A protein surface built from β-strands poses a mixed chemical problem: backbone groups need hydrogen-bond partners, while greasy side chains sit among charged ones. Here that surface belonged to a conjugal transfer protein, and the binder was a nanobody. Structures and outcomes were all computed, with nothing measured in a laboratory.

Target: MATTQLIQRDMGRTMLIVKANGGTVTVEKKAGDSWVVTDTLAKDGGYLLELGSSYTRITPTAGAYFEVTR

Starting nanobody: QVQLVESGGGVVQTGDSLMLSCTVSGHISSRDPMGWFRQTPRKQREFVAAIGGNGEMEIYGNSVKGRFTVSRDNAKNMVYLRMNSLKPEDTAVYFCAVSILRVVLLQEPEDYNYWGQGTQVTVSS

Co-folded model of the target and the binder:
Amino acid sequence: MATTQLIQRDMGRTMLIVKANGGTVTVEKKAGDSWVVTDTLAKDGGYLLELGSSYTRITPTAGAYFEVTR
Amino acid sequence: QVQLVESGGGVVQTGDSLMLSCTVSGHISSRDPMGWFRQTPRKQREFVAAIGGNGEMEIYGNSVKGRFTVSRDNAKNMVYLRMNSLKPEDTAVYFCAVSILRVVLLQEPEDYNYWGQGTQVTVSS
């Protein structure tokens, strides 16, 4: 994934495979009408995340790339 | 408050298989990921394998892909590392670890909160 992905439902524990390529992958949670950055992933690898019940938005920047598994 | 104990280490020959076990006790969630790392005297700790809390989402270090398999038995609070086609380069102290963080970079040792004491694996030529 090289573009922003919206996750509209609770996925519980989720793994992101990140290739940073000099950039970052930003994780945001919806808070009211706003999006709040909760995590900025800057290293290559598999990140296991707890996503919770609110909407989540995942954005690669500056050439970063990610995949969502399971 | 969390204890990990590795077992199953020993001396084997090149090409042999070996299975390591890690027993986890104390206050831990079945959702918490577990990892295997190894260390030799002259090198930094190397990531070997990790597994997500539900027994899914396995990830492997490049040097062991295709030869090692990580698995988990949440009913017994155990994690396993099956090591096939062993090489002398696999000789190391093997550690299991668990993370309780909300966001875990699975290959990063600093993201793991609790560690076992390690078990020696020696692979002879």

Numbering runs sequentially along each chain, not by an antibody scheme. The nanobody's CDR3 loop initially paired with target strand 46–50, flanked by CDR1 and CDR2. Each mutant was made from the parent, the best design so far, and swaps always refer to the binder.

## Mutant 1

The swaps p.Glu56Tyr + p.Met57Tyr + p.Glu58Met altered CDR2, where Met57 rested on target Thr14, Met15, Leu48 and Arg70 and its neighbours contributed little. By the model's reckoning, the mutant bound about as well as the parent, which stayed. Tyr57 hydrogen-bonded to target Arg13's backbone, without evident net benefit.

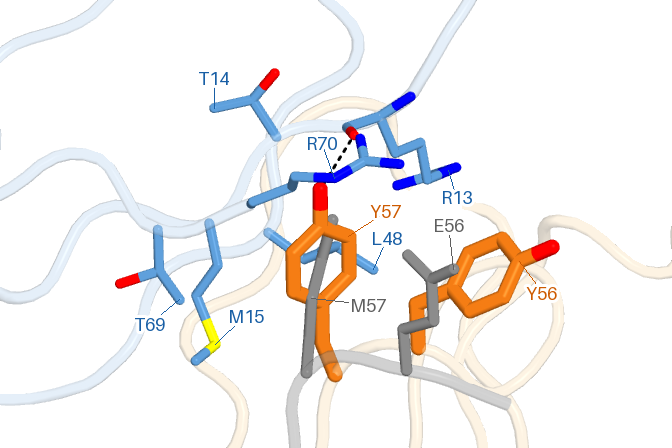
Swaps p.Met57Tyr + p.Glu56Tyr near target Arg13, Met15 and Leu48, with old side chains gray, new ones orange and target residues blue. In every panel, a dashed line is a polar contact in that particular model; the text counts only contacts that most of the models share.

## Mutant 2

In CDR3, p.Arg102Asn + p.Val103Asn + p.Val104Leu replaced residues that respectively salt-bridged target Asp39, touched Leu49 and paired with Leu48's backbone. Against the parent, binding was predicted to be far poorer. No reliable pose emerged; asparagine's low strand propensity may have contributed.

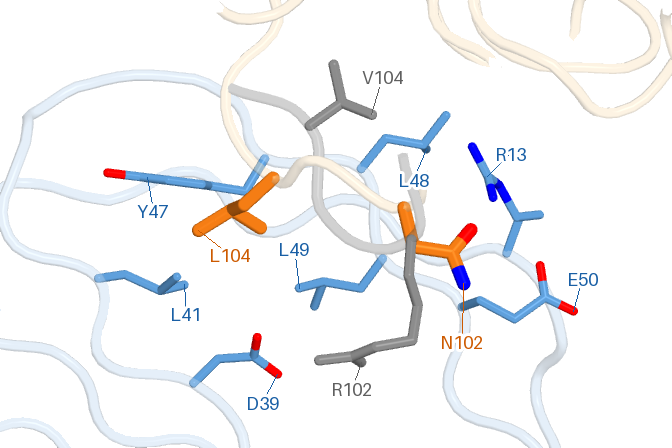
Swaps p.Val104Leu + p.Arg102Asn, overlaid on the earlier pose, near target Asp39, Leu48 and Glu50.

## Mutant 3

Before p.Pro33Val + p.Glu56Arg + p.Val103Thr, CDR1's Pro33 lay on target Leu48, Glu56 had no steady partner, and Val103 touched target Leu49. Following the swaps, the modelled complex was more stable and became the parent. Val33 additionally reached target Arg13, Arg56 remained free, and Thr103 hydrogen-bonded to target Asp39. Threonine keeps valine's strand-friendly branching while adding a hydroxyl, a plausible but unisolated benefit.

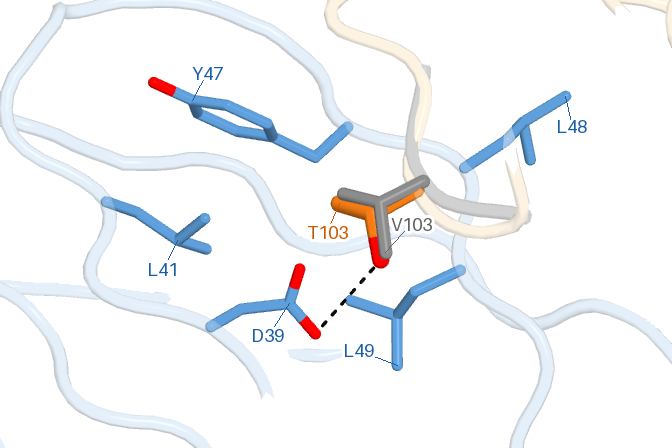
Swap p.Val103Thr beside target Asp39, Tyr47 and Leu49.

## Mutant 4

The swaps p.Met57Asp + p.Arg102Glu + p.Thr103Asn replaced residues covering target Met15 and Leu48, salt-bridging Glu50 and bonding to Asp39, respectively. The model rated this a far weaker binder. It could not be placed confidently, perhaps because new carboxylates faced greasy and acidic surfaces.

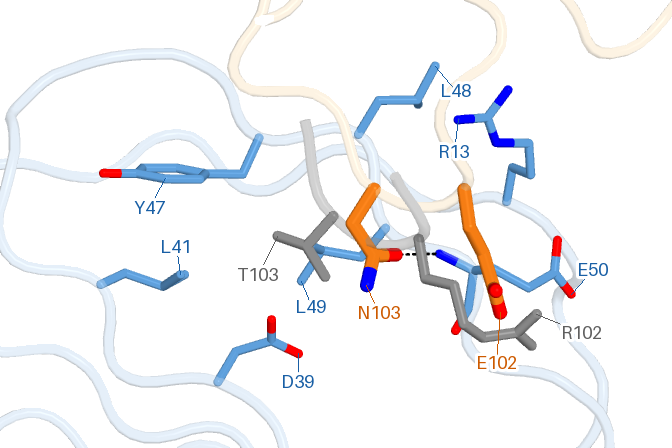
Swaps p.Thr103Asn + p.Arg102Glu near target Asp39 and Glu50.

## Mutant 5

With p.Arg102Pro + p.Gln107Asp, the residues replaced were the salt-bridge partner of target Glu50 and a glutamine bonded to target Gly46's backbone. Against the parent, predicted binding was poorer. Pro102 kept the backbone bonds but not the bridge, and Asp107 had no steady partner; either loss could have mattered.

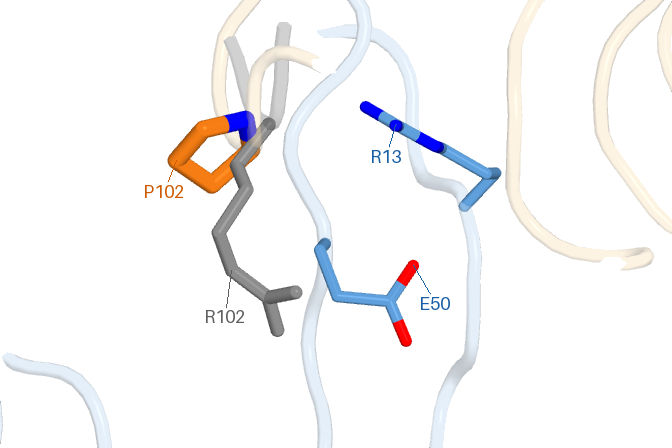
Swap p.Arg102Pro beside target Arg13 and Glu50.

## Mutant 6

The swaps p.Val33Leu + p.Val104Thr + p.Leu106Gln changed residues that all met target Leu48, with Leu106 also covering target Met15. The resulting complex was computed to be far less stable. Its pose was uncertain, but polar side chains would likely cover this hydrophobic patch poorly.

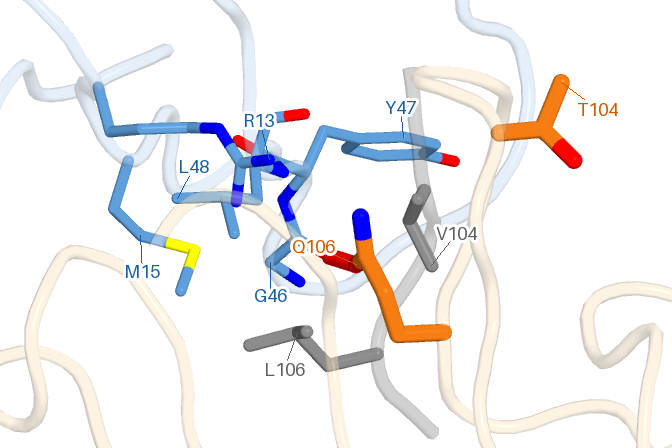
Swaps p.Leu106Gln + p.Val104Thr near target Met15 and Leu48.

## Mutant 7

Before p.Asp32Asn + p.Leu105Arg, Asp32 grazed target Arg13, and Leu105 lay against target Lys43, Gly45 and Tyr47. By the model's reckoning, binding was far weaker. No dependable pose was found; arginine beside the target's lysine may have been repulsive.

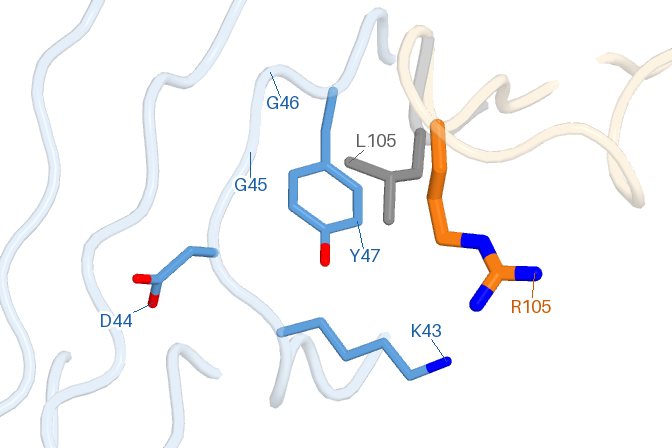
Swap p.Leu105Arg near target Lys43, Gly45 and Tyr47.

## Mutant 8

The swaps p.Arg102Lys + p.Leu106Phe + p.Glu108Val changed the partners of target Glu50, Met15/Leu48 and Lys43, respectively. They were predicted to leave a far poorer binder. Backbone pairing persisted and Phe106 still covered the patch, but the salt bridges to Glu50 and Lys43 vanished, a possible cause.

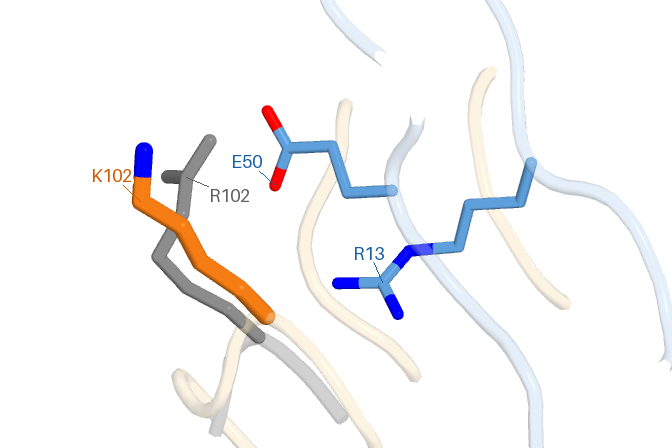
Swap p.Arg102Lys beside target Arg13 and Glu50.

## Mutant 9

In p.Leu105Met + p.Leu106Phe, the outgoing leucines lay on target Tyr47 and Met15/Leu48, respectively. Afterwards, the modelled complex was far less stable. It lacked a trustworthy pose although both replacements were hydrophobic, suggesting that shape mattered too.

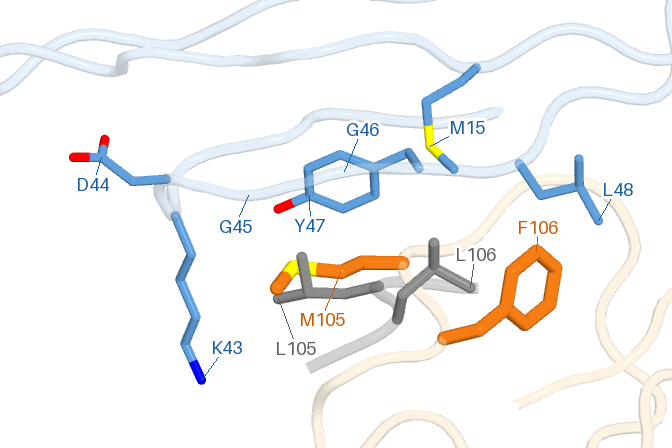
Swaps p.Leu105Met + p.Leu106Phe near target Met15, Tyr47 and Leu48.

## Mutant 10

The swaps p.Gly53Pro + p.Val104Ile + p.Leu105Tyr replaced a CDR2 glycine skimming target Arg13 and the partners of target Leu48 and Tyr47. The model judged the mutant a weaker binder. Pro53 met target Arg13 and Tyr105 bonded to target Asp44's backbone, but binder Ile59 left target Met15 and Leu48, so added bulk perhaps shifted the fit.

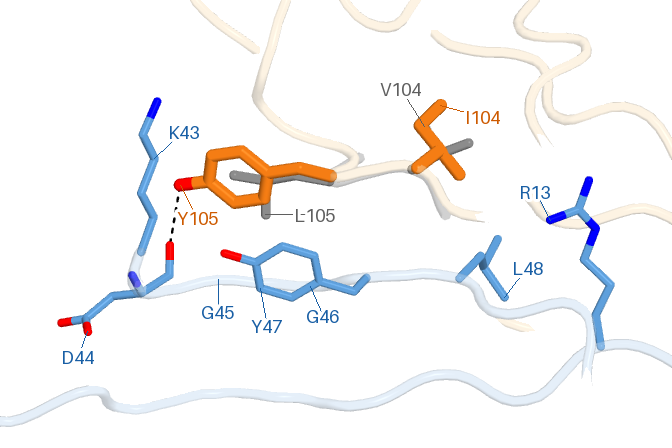
Swaps p.Leu105Tyr + p.Val104Ile near target Asp44, Tyr47 and Leu48.

## Mutant 11

Before p.Leu101Val + p.Arg102Lys + p.Leu105Asp, the first two residues made backbone bonds to target Arg13, and Leu105 lay on target Tyr47. Against the parent, expected binding was far poorer. The pose was unresolved; aspartate probably could not replace leucine's nonpolar packing.

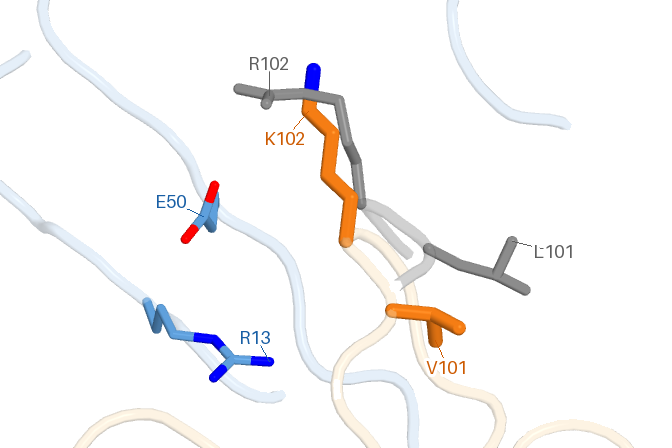
Swaps p.Arg102Lys + p.Leu101Val near target Arg13 and Glu50.

## Mutant 12

The swaps p.Gly52Thr + p.Leu101Arg replaced an unengaged CDR2 glycine and the leucine whose backbone bonded to target Arg13. Following them, the predicted complex was more stable and became the parent. Arg101 kept that bond, and Thr52 added packing on Arg13, which may have helped. Binder Arg31, however, now lay near that same positive side chain.

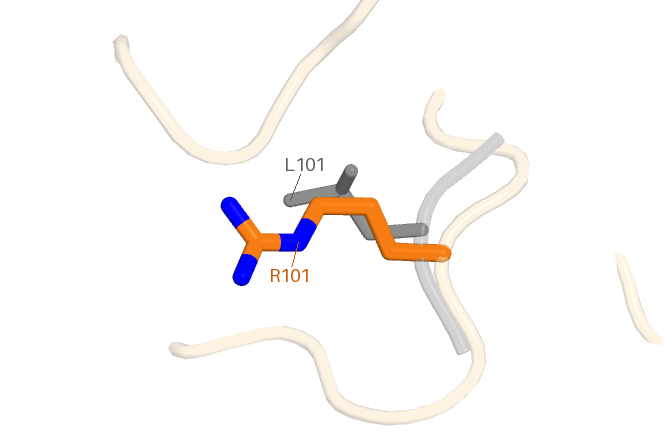
Swap p.Leu101Arg, with no target residue close enough to draw.

## Mutant 13

Before p.Arg31Thr + p.Gln107Glu + p.Tyr112Trp, Arg31 salt-bridged target Glu50 while near target Arg13, Gln107 bonded to target Asp44's backbone, and Tyr112 was free. By the model's reckoning, the mutant bound more strongly, making it the parent. Thr31 hydrogen-bonded to target Glu50 and touched Gly12, whereas Glu107 and Trp112 made little or no contact. Relief of charge repulsion plausibly contributed, though it was not isolated.

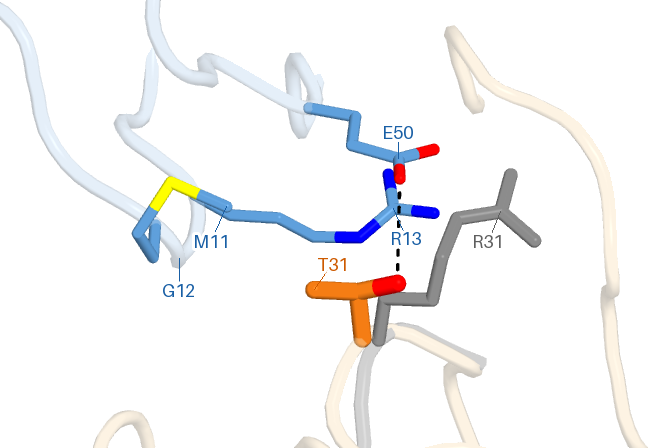
Swap p.Arg31Thr among target Gly12, Arg13 and Glu50.

## Mutant 14

In p.Met57Tyr + p.Leu106Glu, both outgoing residues packed against target Leu48. Against the parent, this was predicted to be a far poorer binder. No convincing pose emerged. Since mutant 1 accommodated Tyr57, a charge on the hydrophobic patch at 106 was the likelier cause.

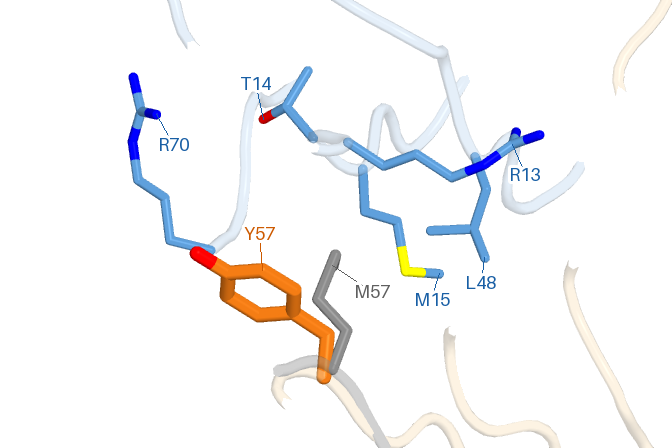
Swap p.Met57Tyr, overlaid on the earlier pose, near target Arg13, Met15 and Leu48.

## Mutant 15

The swaps p.Arg101Tyr + p.Leu105Ala + p.Leu106Ser replaced a backbone partner of target Arg13 and the leucines on target Tyr47 and Met15/Leu48. The resulting complex was computed to be far less stable. Placement was uncertain, and the shortened side chains presumably buried too little surface.

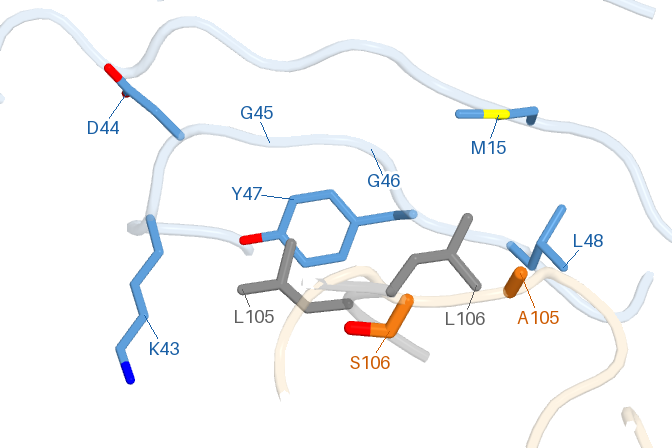
Swaps p.Leu105Ala + p.Leu106Ser, overlaid on the earlier pose, near target Met15, Tyr47 and Leu48.

## Mutant 16

Among the residues changed by p.Glu58Arg + p.Arg102Pro + p.Glu110Gly, only Arg102 engaged the target, at Arg13, Thr38, Asp39 and Glu50. The model rated binding about equal to that of the parent, which stayed. Pro102 retained only the backbone bonds to target Arg13 and Glu50, suggesting that arginine's salt bridge was dispensable in this setting.

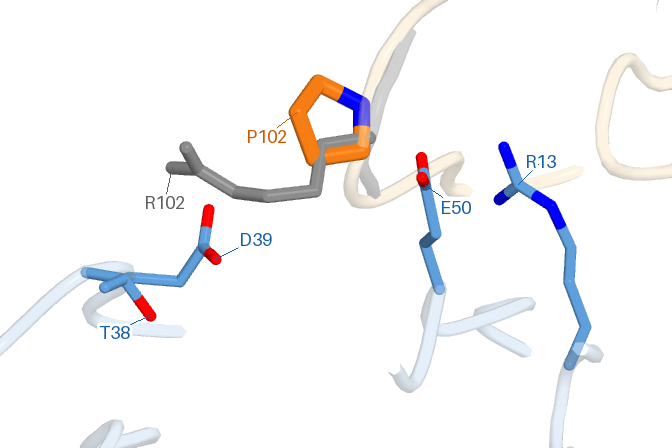
Swap p.Arg102Pro near target Arg13, Thr38, Asp39 and Glu50.

## The design and its site

Mutant 13 was best overall, predicted to bind far better than the start through a confidently modelled interface. It carried p.Arg31Thr + p.Pro33Val + p.Gly52Thr + p.Glu56Arg + p.Leu101Arg + p.Val103Thr + p.Gln107Glu + p.Tyr112Trp.

Final nanobody: QVQLVESGGGVVQTGDSLMLSCTVSGHISSTDVMGWFRQTPRKQREFVAAITGNGRMEIYGNSVKGRFTVSRDNAKNMVYLRMNSLKPEDTAVYFCAVSIRRTVLLEEPEDWNYWGQGTQVTVSS

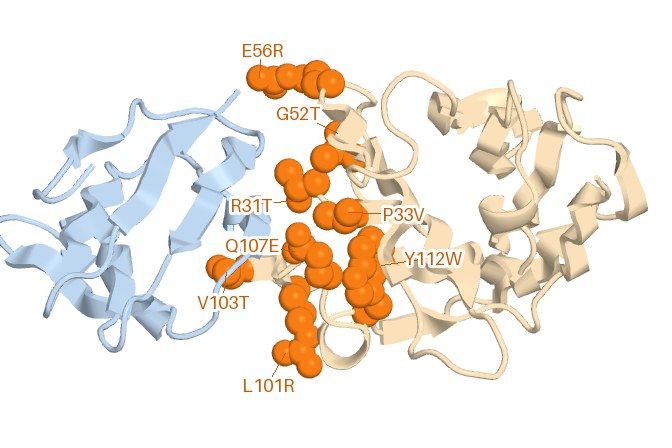
The final complex, with target pale blue, binder pale orange and side chains differing from the start as orange spheres.

The predictions favored a CDR3 whose backbone paired with target Glu50, Leu48 and Gly46 through binder positions 102, 104 and 106. They favored valine at 104, leucine at 105 against target Tyr47, and leucine at 106, joining binder Val33, Met57 and Ile59 around target Leu48. Around this core, the best design set binder Thr31 against target Glu50, Thr103 and Arg102 against Asp39, Glu108 against Lys43, and Arg56 against Asp10.

Every mutant altering binder Leu105 or Leu106 scored worse, although none changed either alone. The predictions thus argued against charge, polarity or altered shape at those positions and, more tentatively, against acids at binder 57 and 102 or positive charge close to target Arg13.